# Side-chain swaps in a minibinder against a bS18 acetyltransferase

The site on [ribosomal protein bS18]-alanine N-acetyltransferase from Betaproteobacteria poses a problem of mixed chemistry. Nonpolar and aromatic side chains lie among charged ones, so a binder has to cover greasy surface without leaving buried polar groups unpaired. All structures and binding outcomes described here are computed predictions, and none is measured in an experiment.

Target sequence: MHQEDVDAVSGIEKTIYAFPWTAGNFTDCLTSGYRCHVLIRNDMLAAYGVQMPIMDEMHLLNLSVASEFQKLGIGKVLLNFLATDAVRHKASKMILEVRRTNLAAIFLYESSGFNQIGLRKNYYPASDCREDAIVMEMSL

Starting binder, 82 residues: MSLEEFLKEFEKKLKKLKKKVEDDNAGLSEFEELKDFVEERLEEVLDNPEEAKKYEKRLNRVMKSFMYLQLEYMLKKMGYHV

Modelled complex:
Amino acid sequence: MHQEDVDAVSGIEKTIYAFPWTAGNFTDCLTSGYRCHVLIRNDMLAAYGVQMPIMDEMHLLNLSVASEFQKLGIGKVLLNFLATDAVRHKASKMILEVRRTNLAAIFLYESSGFNQIGLRKNYYPASDCREDAIVMEMSL
Amino acid sequence: MSLEEFLKEFEKKLKKLKKKVEDDNAGLSEFEELKDFVEERLEEVLDNPEEAKKYEKRLNRVMKSFMYLQLEYMLKKMGYHV
Repeated sequence: MHQEDVDAVSGIEKTIYAFPWTAGNFTDCLTSGYRCHVLIRNDMLAAYGVQMPIMDEMHLLNLSVASEFQKLGIGKVLLNFLATDAVRHKASKMILEVRRTNLAAIFLYESSGFNQIGLRKNYYPASDCREDAIVMEMSL
Repeated sequence: MSLEEFLKEFEKKLKKLKKKVEDDNAGLSEFEELKDFVEERLEEVLDNPEEAKKYEKRLNRVMKSFMYLQLEYMLKKMGYHV
């Protein structure tokens, strides 16, 4: 992902999430030196990911697939690429935090080798809701 | 600046930044300032291999704490989309 991708990424983000990351948030990730990648399919931006290295850990902050490319295994393809990128950057594990109610994402991560290692309470709420996050880890 | 003096100052700045994050008074500029403080001095203070080994665990702990604080800040601001 380069700065020139941010407008397209931000456009897709707004179609997927009720509380999307802003273009400024994606720019901040790039300027902070986070590892940001896009997946191009049929000359279209199909998916993107953002991961943050912390010592020997790689934290997955965003993994998103454009609506027209969903249910085609694109999420798993990008996840496998990000895991390979993490190994190349000497990470020994990947860590993510997923909404407890996002059963499809949890299934994807468990089927990819992630295990649940913890729970975070009172994560960023949508109005009147406190939503727990499951912390998941995969050894690399 | 000695490695011990550097670590004491780093820990002091990190404690202040942690308080600002807890109080919702932090911005990304405060994280960049602390990052710049570290980057400008880290190569100089690690010039002595024997001293670097003496403080290695403490330095790694403070660096990890700083990186996790930035992660906490970013997730509070943006949320997670995983």

The binder engages mainly through its third helix and the tail that follows. Its Asn60, Lys64, Met67, Tyr68, Gln70 and Leu71 cover a target surface formed by Met52, Ile54, Met55, Glu57 and His59. Binder Met78 rests on target Trp21 and Asn25, and the tail runs alongside target Leu60 to Leu63. Each round makes one or two swaps in the working design, the best binder up to that point.

Round 1. Changing glutamate 32 to leucine and valine 82 to alanine gives higher predicted affinity. In helix 2, Leu32 grazes target Thr31 and Ser32, where glutamate had no lasting contact. The terminal Ala82 keeps only target Leu60 from valine's broader set of partners, while binder Lys35 and Gln70 gain hydrogen bonds to target Ser32. The helices may settle more closely, but neither swap can be credited alone. Both enter the working design.

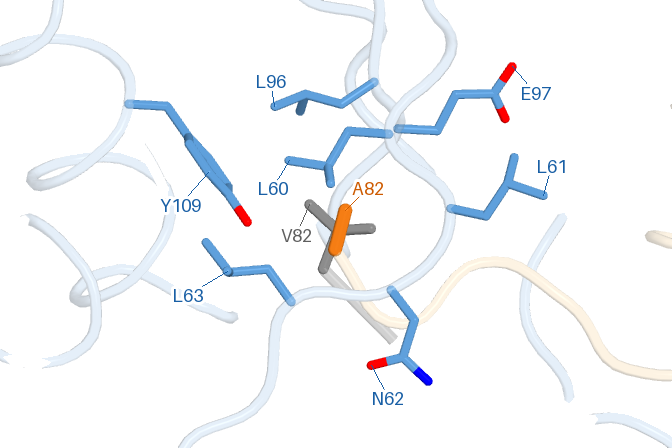
Valine 82 to alanine, with the old side chain in gray, the new one in orange, and target residues including Leu60, Leu96 and Tyr109 in blue. In every panel, a dashed line is a polar contact in that particular model; the text follows the consensus of the predictions, so the two can differ.

Round 2. With leucine 71 to isoleucine and histidine 81 to leucine, the modelled interface deteriorates sharply. The binder cannot be placed reliably, so its new contacts are unknown. In the working design, Leu71 sits against target Met52, Ile54, His59 and Leu61, and His81 hydrogen bonds to target Glu13. Altered branching in the helix or loss of the tail's polar ring could be responsible. Neither swap is kept.

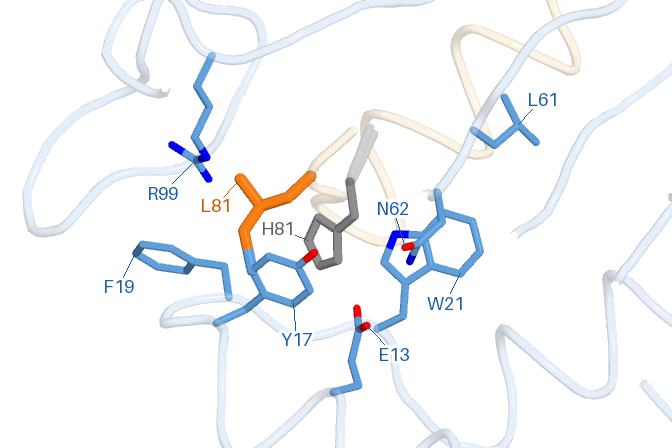
Histidine 81 to leucine, shown with target Glu13, Tyr17, Trp21 and Asn62.

Round 3. Two swaps in helix 2, leucine 28 to phenylalanine and leucine 32 to valine, lower predicted affinity. Phe28 meets target Asp28 as leucine did, and the shorter Val32 no longer reaches target Thr31 or Ser32. The salt bridge from binder Lys64 to target Glu57 also disappears, suggesting that changes here affect the seating of helix 3. The pair is dropped.

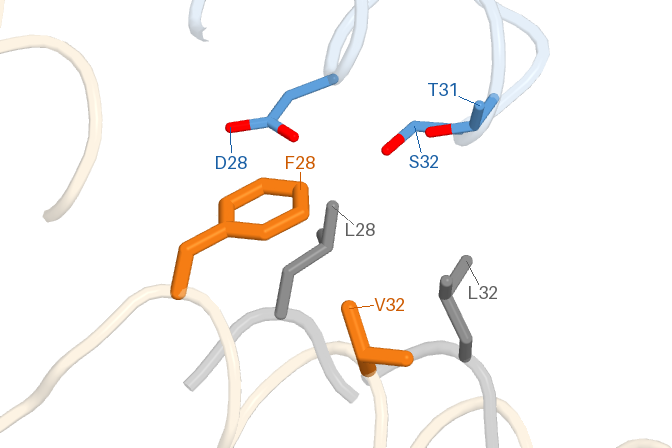
Leucine 28 to phenylalanine and leucine 32 to valine, opposite target Asp28, Thr31 and Ser32.

Round 4. Leucine 71 to valine is paired with methionine 78 to leucine, and predicted affinity is much lower. Val71 retains only target His59, probably being too short to span the neighbouring nonpolar patch. Leu78 still touches target Trp21 and Asn25 but loses the backbone hydrogen bond to Trp21. Earlier in the helix, binder Asn60 and Lys64 release target Met55. The working design stands.

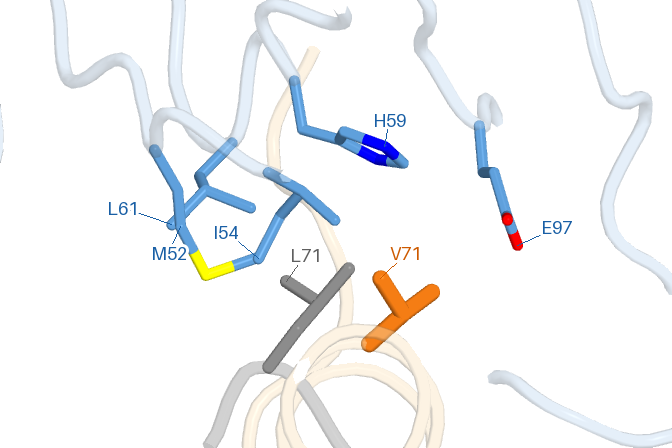
Leucine 71 to valine among target Met52, Ile54, His59 and Leu61.

Round 5. After asparagine 60 to tryptophan and methionine 78 to tyrosine, the modelled interface deteriorates greatly. Trp60 stays on target Met55, and Tyr78 keeps methionine's partners while adding a hydrogen bond to target Asp28. Binder Met74 loses its contact with that aspartate. The large rings may fit awkwardly, but the contacts do not explain so large a decline. Both swaps are discarded.

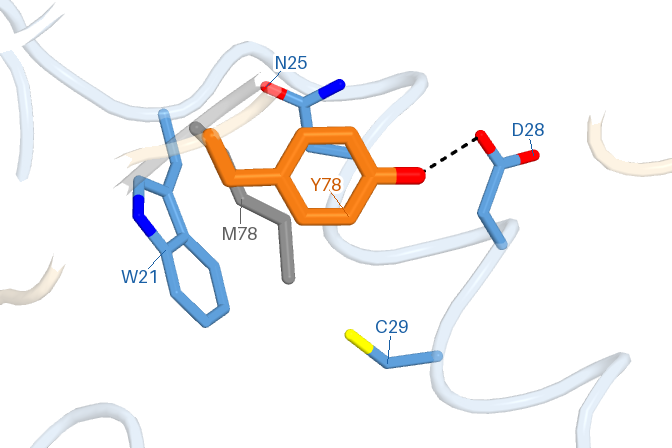
Methionine 78 to tyrosine beside target Trp21, Asn25 and Asp28.

Round 6. The single swap of leucine 71 to lysine improves the modelled interface. Lys71 preserves leucine's packing against target Met52, Ile54, His59 and Leu61, and adds a hydrogen bond to His59 and a salt bridge to target Glu97. Its long hydrocarbon stem appears to serve the nonpolar patch while delivering a positive charge to the acid beyond, which neither isoleucine nor valine could do. Lys71 is carried forward.

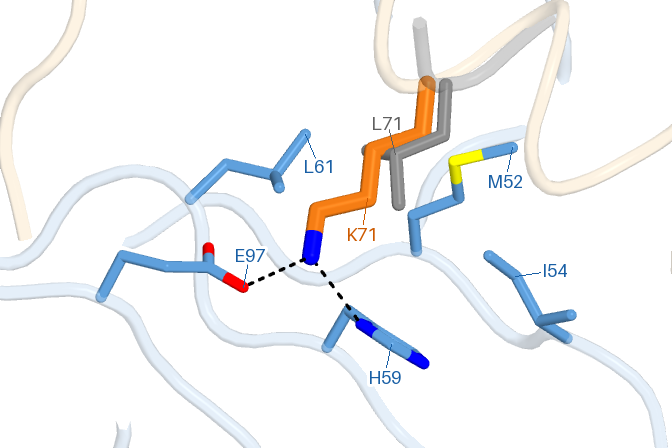
Leucine 71 to lysine with target Met52, Ile54, His59, Leu61 and Glu97.

Round 7. For methionine 78 to asparagine with alanine 82 to leucine, predicted affinity is lower. Asn78 hydrogen bonds to target Asn25 and, through its backbone, to Trp21, but gives up methionine's contact with target Cys29. Leu82 spreads across target Leu60 to Leu63. The added contacts bring no net benefit, perhaps because a short amide covers nonpolar surface poorly. Neither swap is retained.

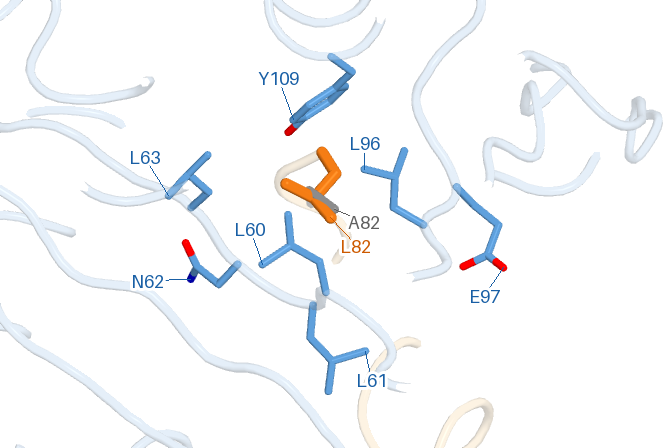
Alanine 82 to leucine near target Leu60, Leu61, Asn62 and Leu63.

Round 8. Swapping asparagine 60 to phenylalanine and histidine 81 to phenylalanine raises predicted affinity. Phe60 offers target Met55 an aromatic face, generally a good partner for a sulfur-containing side chain. The tail relocates: His81 lay by target Glu13, Tyr17 and Trp21, whereas Phe81 lies against target Tyr123 and pairs with its backbone. The backbone of binder Gly79 gains a hydrogen bond to target Arg130, and binder Lys64 gains a salt bridge to target Asp56. The swaps' contributions cannot be separated, and both join the working design.

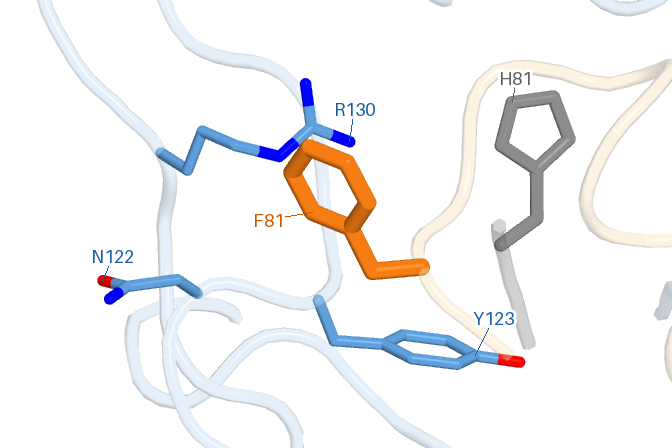
Histidine 81 to phenylalanine by target Asn122, Tyr123 and Arg130, with the old binder overlaid on the new pose.

Round 9. Methionine 63 to isoleucine and methionine 74 to phenylalanine, both in helix 3, make the modelled interface deteriorate. Ile63 still touches target Met55. Phe74 reaches target Trp21 and Leu61 but leaves Asp28, and binder Gln70 loses its hydrogen bonds to target Ser32 and Tyr34. A rigid ring may displace the neighbouring helical turn. Both methionines stay.

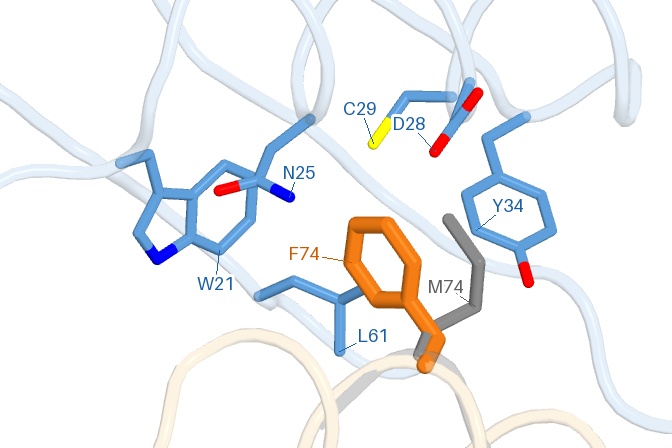
Methionine 74 to phenylalanine amid target Trp21, Cys29, Tyr34 and Leu61.

Round 10. Lysine 18 to arginine together with lysine 77 to arginine leaves predicted affinity about the same. Position 18, in helix 1, has no stable target partner with either residue. Arg77, in helix 3, trades a glancing contact with target Asn25 for a salt bridge to Asp28. Any benefit may be offset as binder Lys71 comes near the like charge of target Arg120. The working design is unchanged.

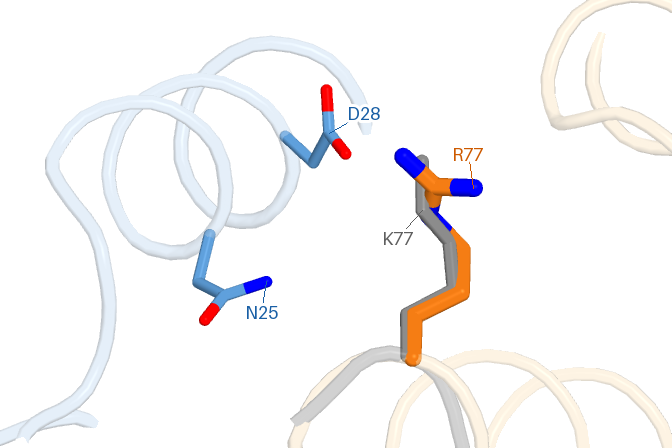
Lysine 77 to arginine next to target Asn25 and Asp28.

Round 11. Phenylalanine 81 to arginine, made alone, gives lower predicted affinity. The residue leaves target Tyr123 for the site histidine once occupied, forming a salt bridge to target Glu13 and lying against Tyr17, Pro20, Trp21 and Asn62. Binder Gln70 loses its hydrogen bonds to target Ser32 and Tyr34. The new charge pair apparently does not repay these losses, and Phe81 remains.

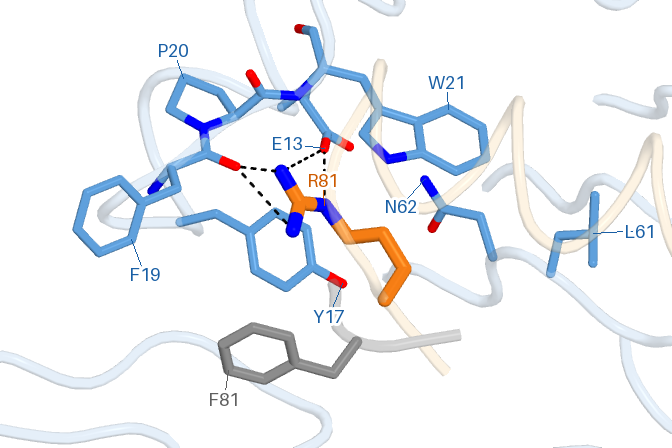
Phenylalanine 81 to arginine near target Glu13, Tyr17 and Trp21, with the old binder laid onto the new pose.

Round 12. With methionine 67 to glutamine and tyrosine 80 to arginine, the modelled interface deteriorates. Gln67 keeps helix 3 against target Ile54 and Met55 and adds a hydrogen bond to the Met55 backbone. In the tail, Tyr80 had hydrogen bonded to target Trp21 and nestled against Tyr123, Tyr124 and Pro125. Arg80 only skims that region, and binder Gly79 and Phe81 lose their backbone hydrogen bonds, which suggests a loosened tail. Both swaps are set aside.

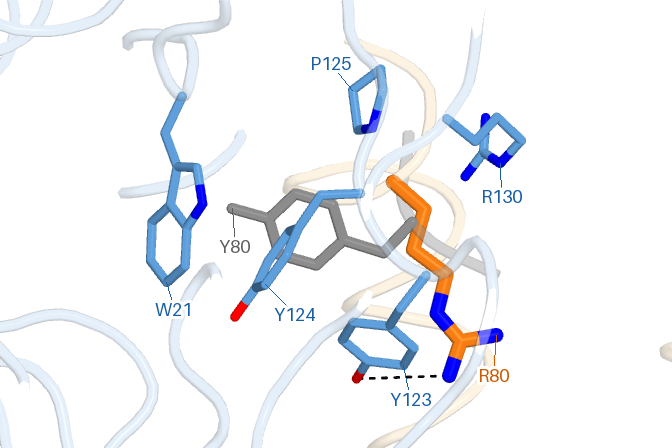
Tyrosine 80 to arginine with target Trp21, Tyr123, Pro125 and Arg130.

Round 13. Combining lysine 77 to arginine with phenylalanine 81 to arginine lowers predicted affinity. Arg81 again moves from target Tyr123 to Glu13, and binder Gln70 again loses its hydrogen bonds. Arg77 finds no lasting partner this time, so its earlier salt bridge seems to depend on context. The working design stands.

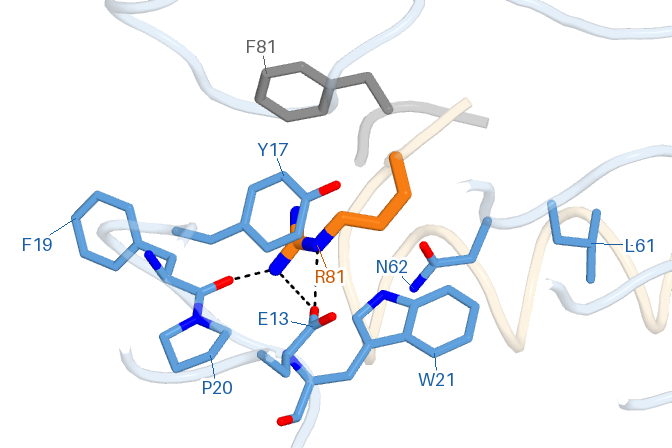
Phenylalanine 81 to arginine beside target Glu13, Pro20 and Asn62, with the old binder superposed on the new pose.

Round 14. When glutamine 70 to glutamate accompanies phenylalanine 81 to arginine, predicted affinity is essentially unchanged. Glu70 keeps the hydrogen bond to target Tyr34 and the packing against Tyr34 and Met52, but not the bond to Ser32. Arg81 pairs with target Glu13. Since Arg81 alone is unfavorable, glutamate may compensate for it, although the contacts do not show how. Neither swap is adopted.

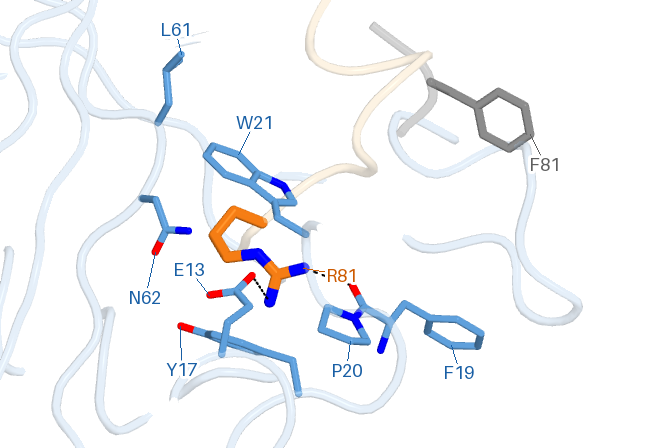
Phenylalanine 81 to arginine by target Glu13, Tyr17 and Phe19, with the old binder aligned to the new pose.

Round 15. Phenylalanine 60 to serine and methionine 78 to arginine give far lower predicted affinity. The small Ser60 hardly reaches target Met55, and Arg78 keeps target Asn25 but loses Trp21. Binder Lys64 also parts from target Asp56. Thinner nonpolar packing at both ends of the helix's binding face is a plausible cause, and the pair is dropped.

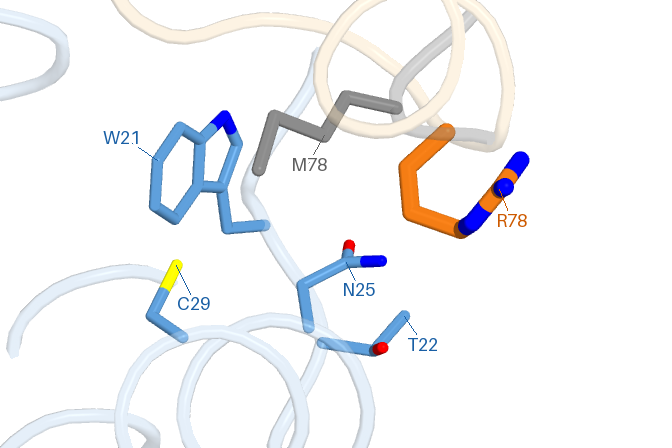
Methionine 78 to arginine near target Trp21, Thr22, Asn25 and Cys29.

Round 16. On changing methionine 63 to glutamine and methionine 78 to glutamate, the modelled interface deteriorates severely. Gln63 remains on target Met55, but Glu78 leaves target Trp21 and only brushes Thr22 and Asn25. The binder shifts, and its Tyr80 loses the hydrogen bond to Trp21. A carboxylate is costly to strip of water and probably suits this aromatic surface poorly, though Gln63 may contribute. Neither swap is kept.

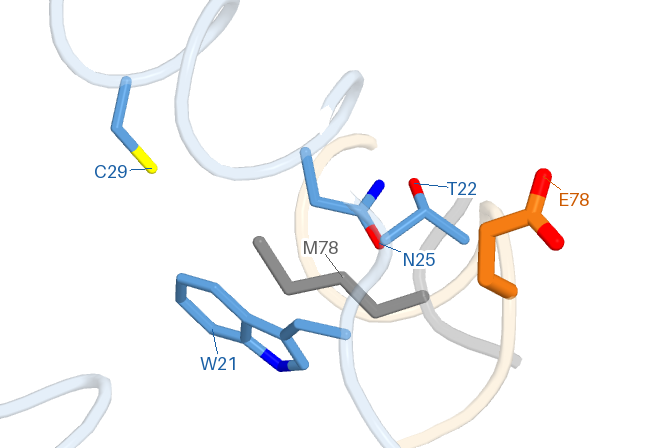
Methionine 78 to glutamate, shown with target Trp21, Thr22 and Asn25.

Round 17. Leucine 32 to tryptophan plus lysine 64 to histidine yields lower predicted affinity. Despite its size, Trp32 touches target Thr31 and Ser32 only lightly. His64 replaces lysine's salt bridges to target Asp56 and Glu57 with a hydrogen bond to Glu57, and binder Tyr68 loses its own bond to that residue. A mostly neutral ring seems a weaker match for this acidic spot. Leu32 and Lys64 stay.

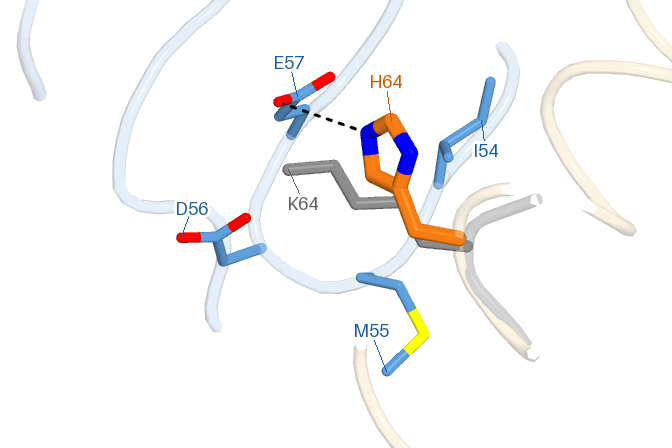
Lysine 64 to histidine opposite target Ile54, Met55, Asp56 and Glu57.

Round 18. With tyrosine 80 to arginine as the only swap, the modelled interface deteriorates. Arg80 contacts target Tyr123 and Tyr124 but loses Pro125 and the hydrogen bond to Trp21. The binder moves, and its Gly79 releases target Arg130. This isolates a cost at position 80 and suggests that tyrosine's ring and hydroxyl help seat the tail. Tyr80 is retained.

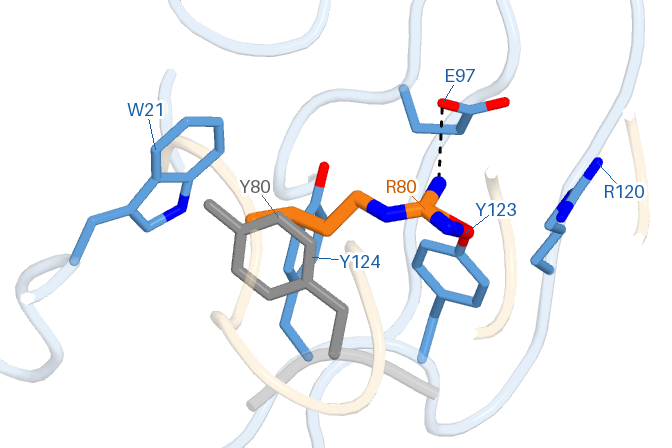
Tyrosine 80 to arginine among target Trp21, Tyr123 and Tyr124, with the old binder overlaid on the new pose.

Round 19. Lysine 76 to aspartate and phenylalanine 81 to arginine together lower predicted affinity. Position 76, in helix 3, makes no persistent target contact before or after. Arg81 once more exchanges target Tyr123 for the Glu13 site, while binder Lys64 loses its salt bridge to target Asp56. The outcome resembles that of Arg81 alone, and both swaps are discarded.

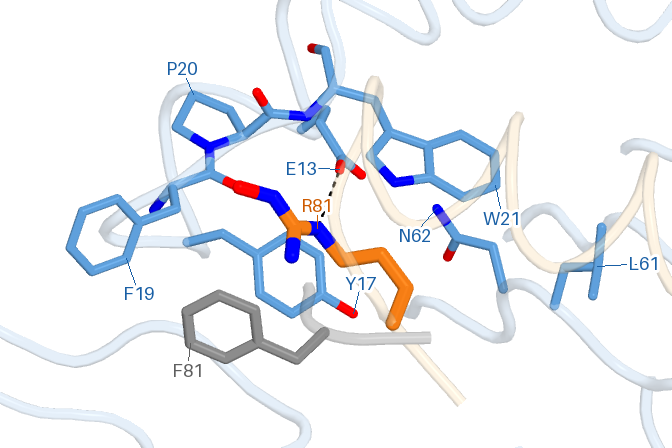
Phenylalanine 81 to arginine with target Glu13, Trp21 and Leu61, the old binder being laid onto the new pose.

The best design is the one from round 8. Relative to the start it carries Leu32, Phe60, Lys71, Phe81 and Ala82. Its predicted affinity is far higher, and its interface is modelled with confidence.

Final binder: MSLEEFLKEFEKKLKKLKKKVEDDNAGLSEFLELKDFVEERLEEVLDNPEEAKKYEKRLFRVMKSFMYLQKEYMLKKMGYFA

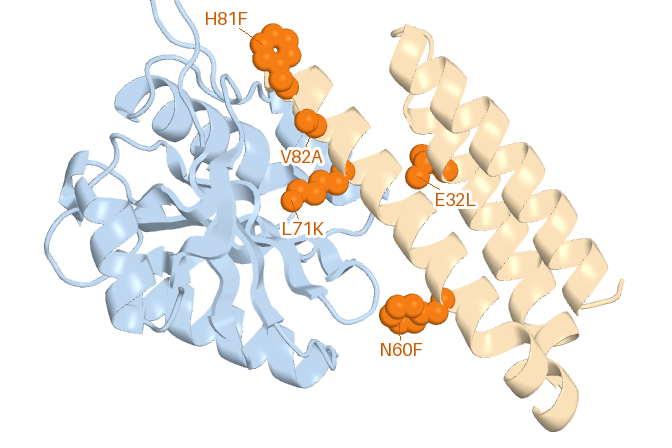
The final complex, with the target in pale blue, the binder in pale orange and side chains that differ from the start as orange spheres.

The predictions favor a third helix that combines nonpolar packing with well-placed positive charge. The clearest case is binder position 71, where lysine covers target Met52, Ile54 and Leu61 and also reaches Glu97. Binder Lys64 similarly lies on target Met55 while pairing with Asp56 and Glu57. Around it, binder Phe60, Met63, Met67 and Tyr68 give aromatic or flexible nonpolar cover to target Ile54 and Met55. Position 70 suits a polar residue that can hydrogen bond to target Tyr34.

Further along the binder, the predictions favor methionine at 74 and 78, the latter against target Trp21. Every replacement at 78 accompanies lower predicted affinity, although none is tested alone. The tail does best in the models with aromatic residues at 80 and 81, gathered around target Tyr123.

The models disfavor arginine at 80 and, in most settings, at 81. With less certainty, because the swaps come in pairs, they also argue against isoleucine or valine at 71, charge at 78, serine at 60, histidine at 64 and rings at 28, 32 or 74. An added salt bridge or hydrogen bond is not enough by itself: the one predicted gain traceable to a single swap adds such bonds while preserving that residue's existing packing.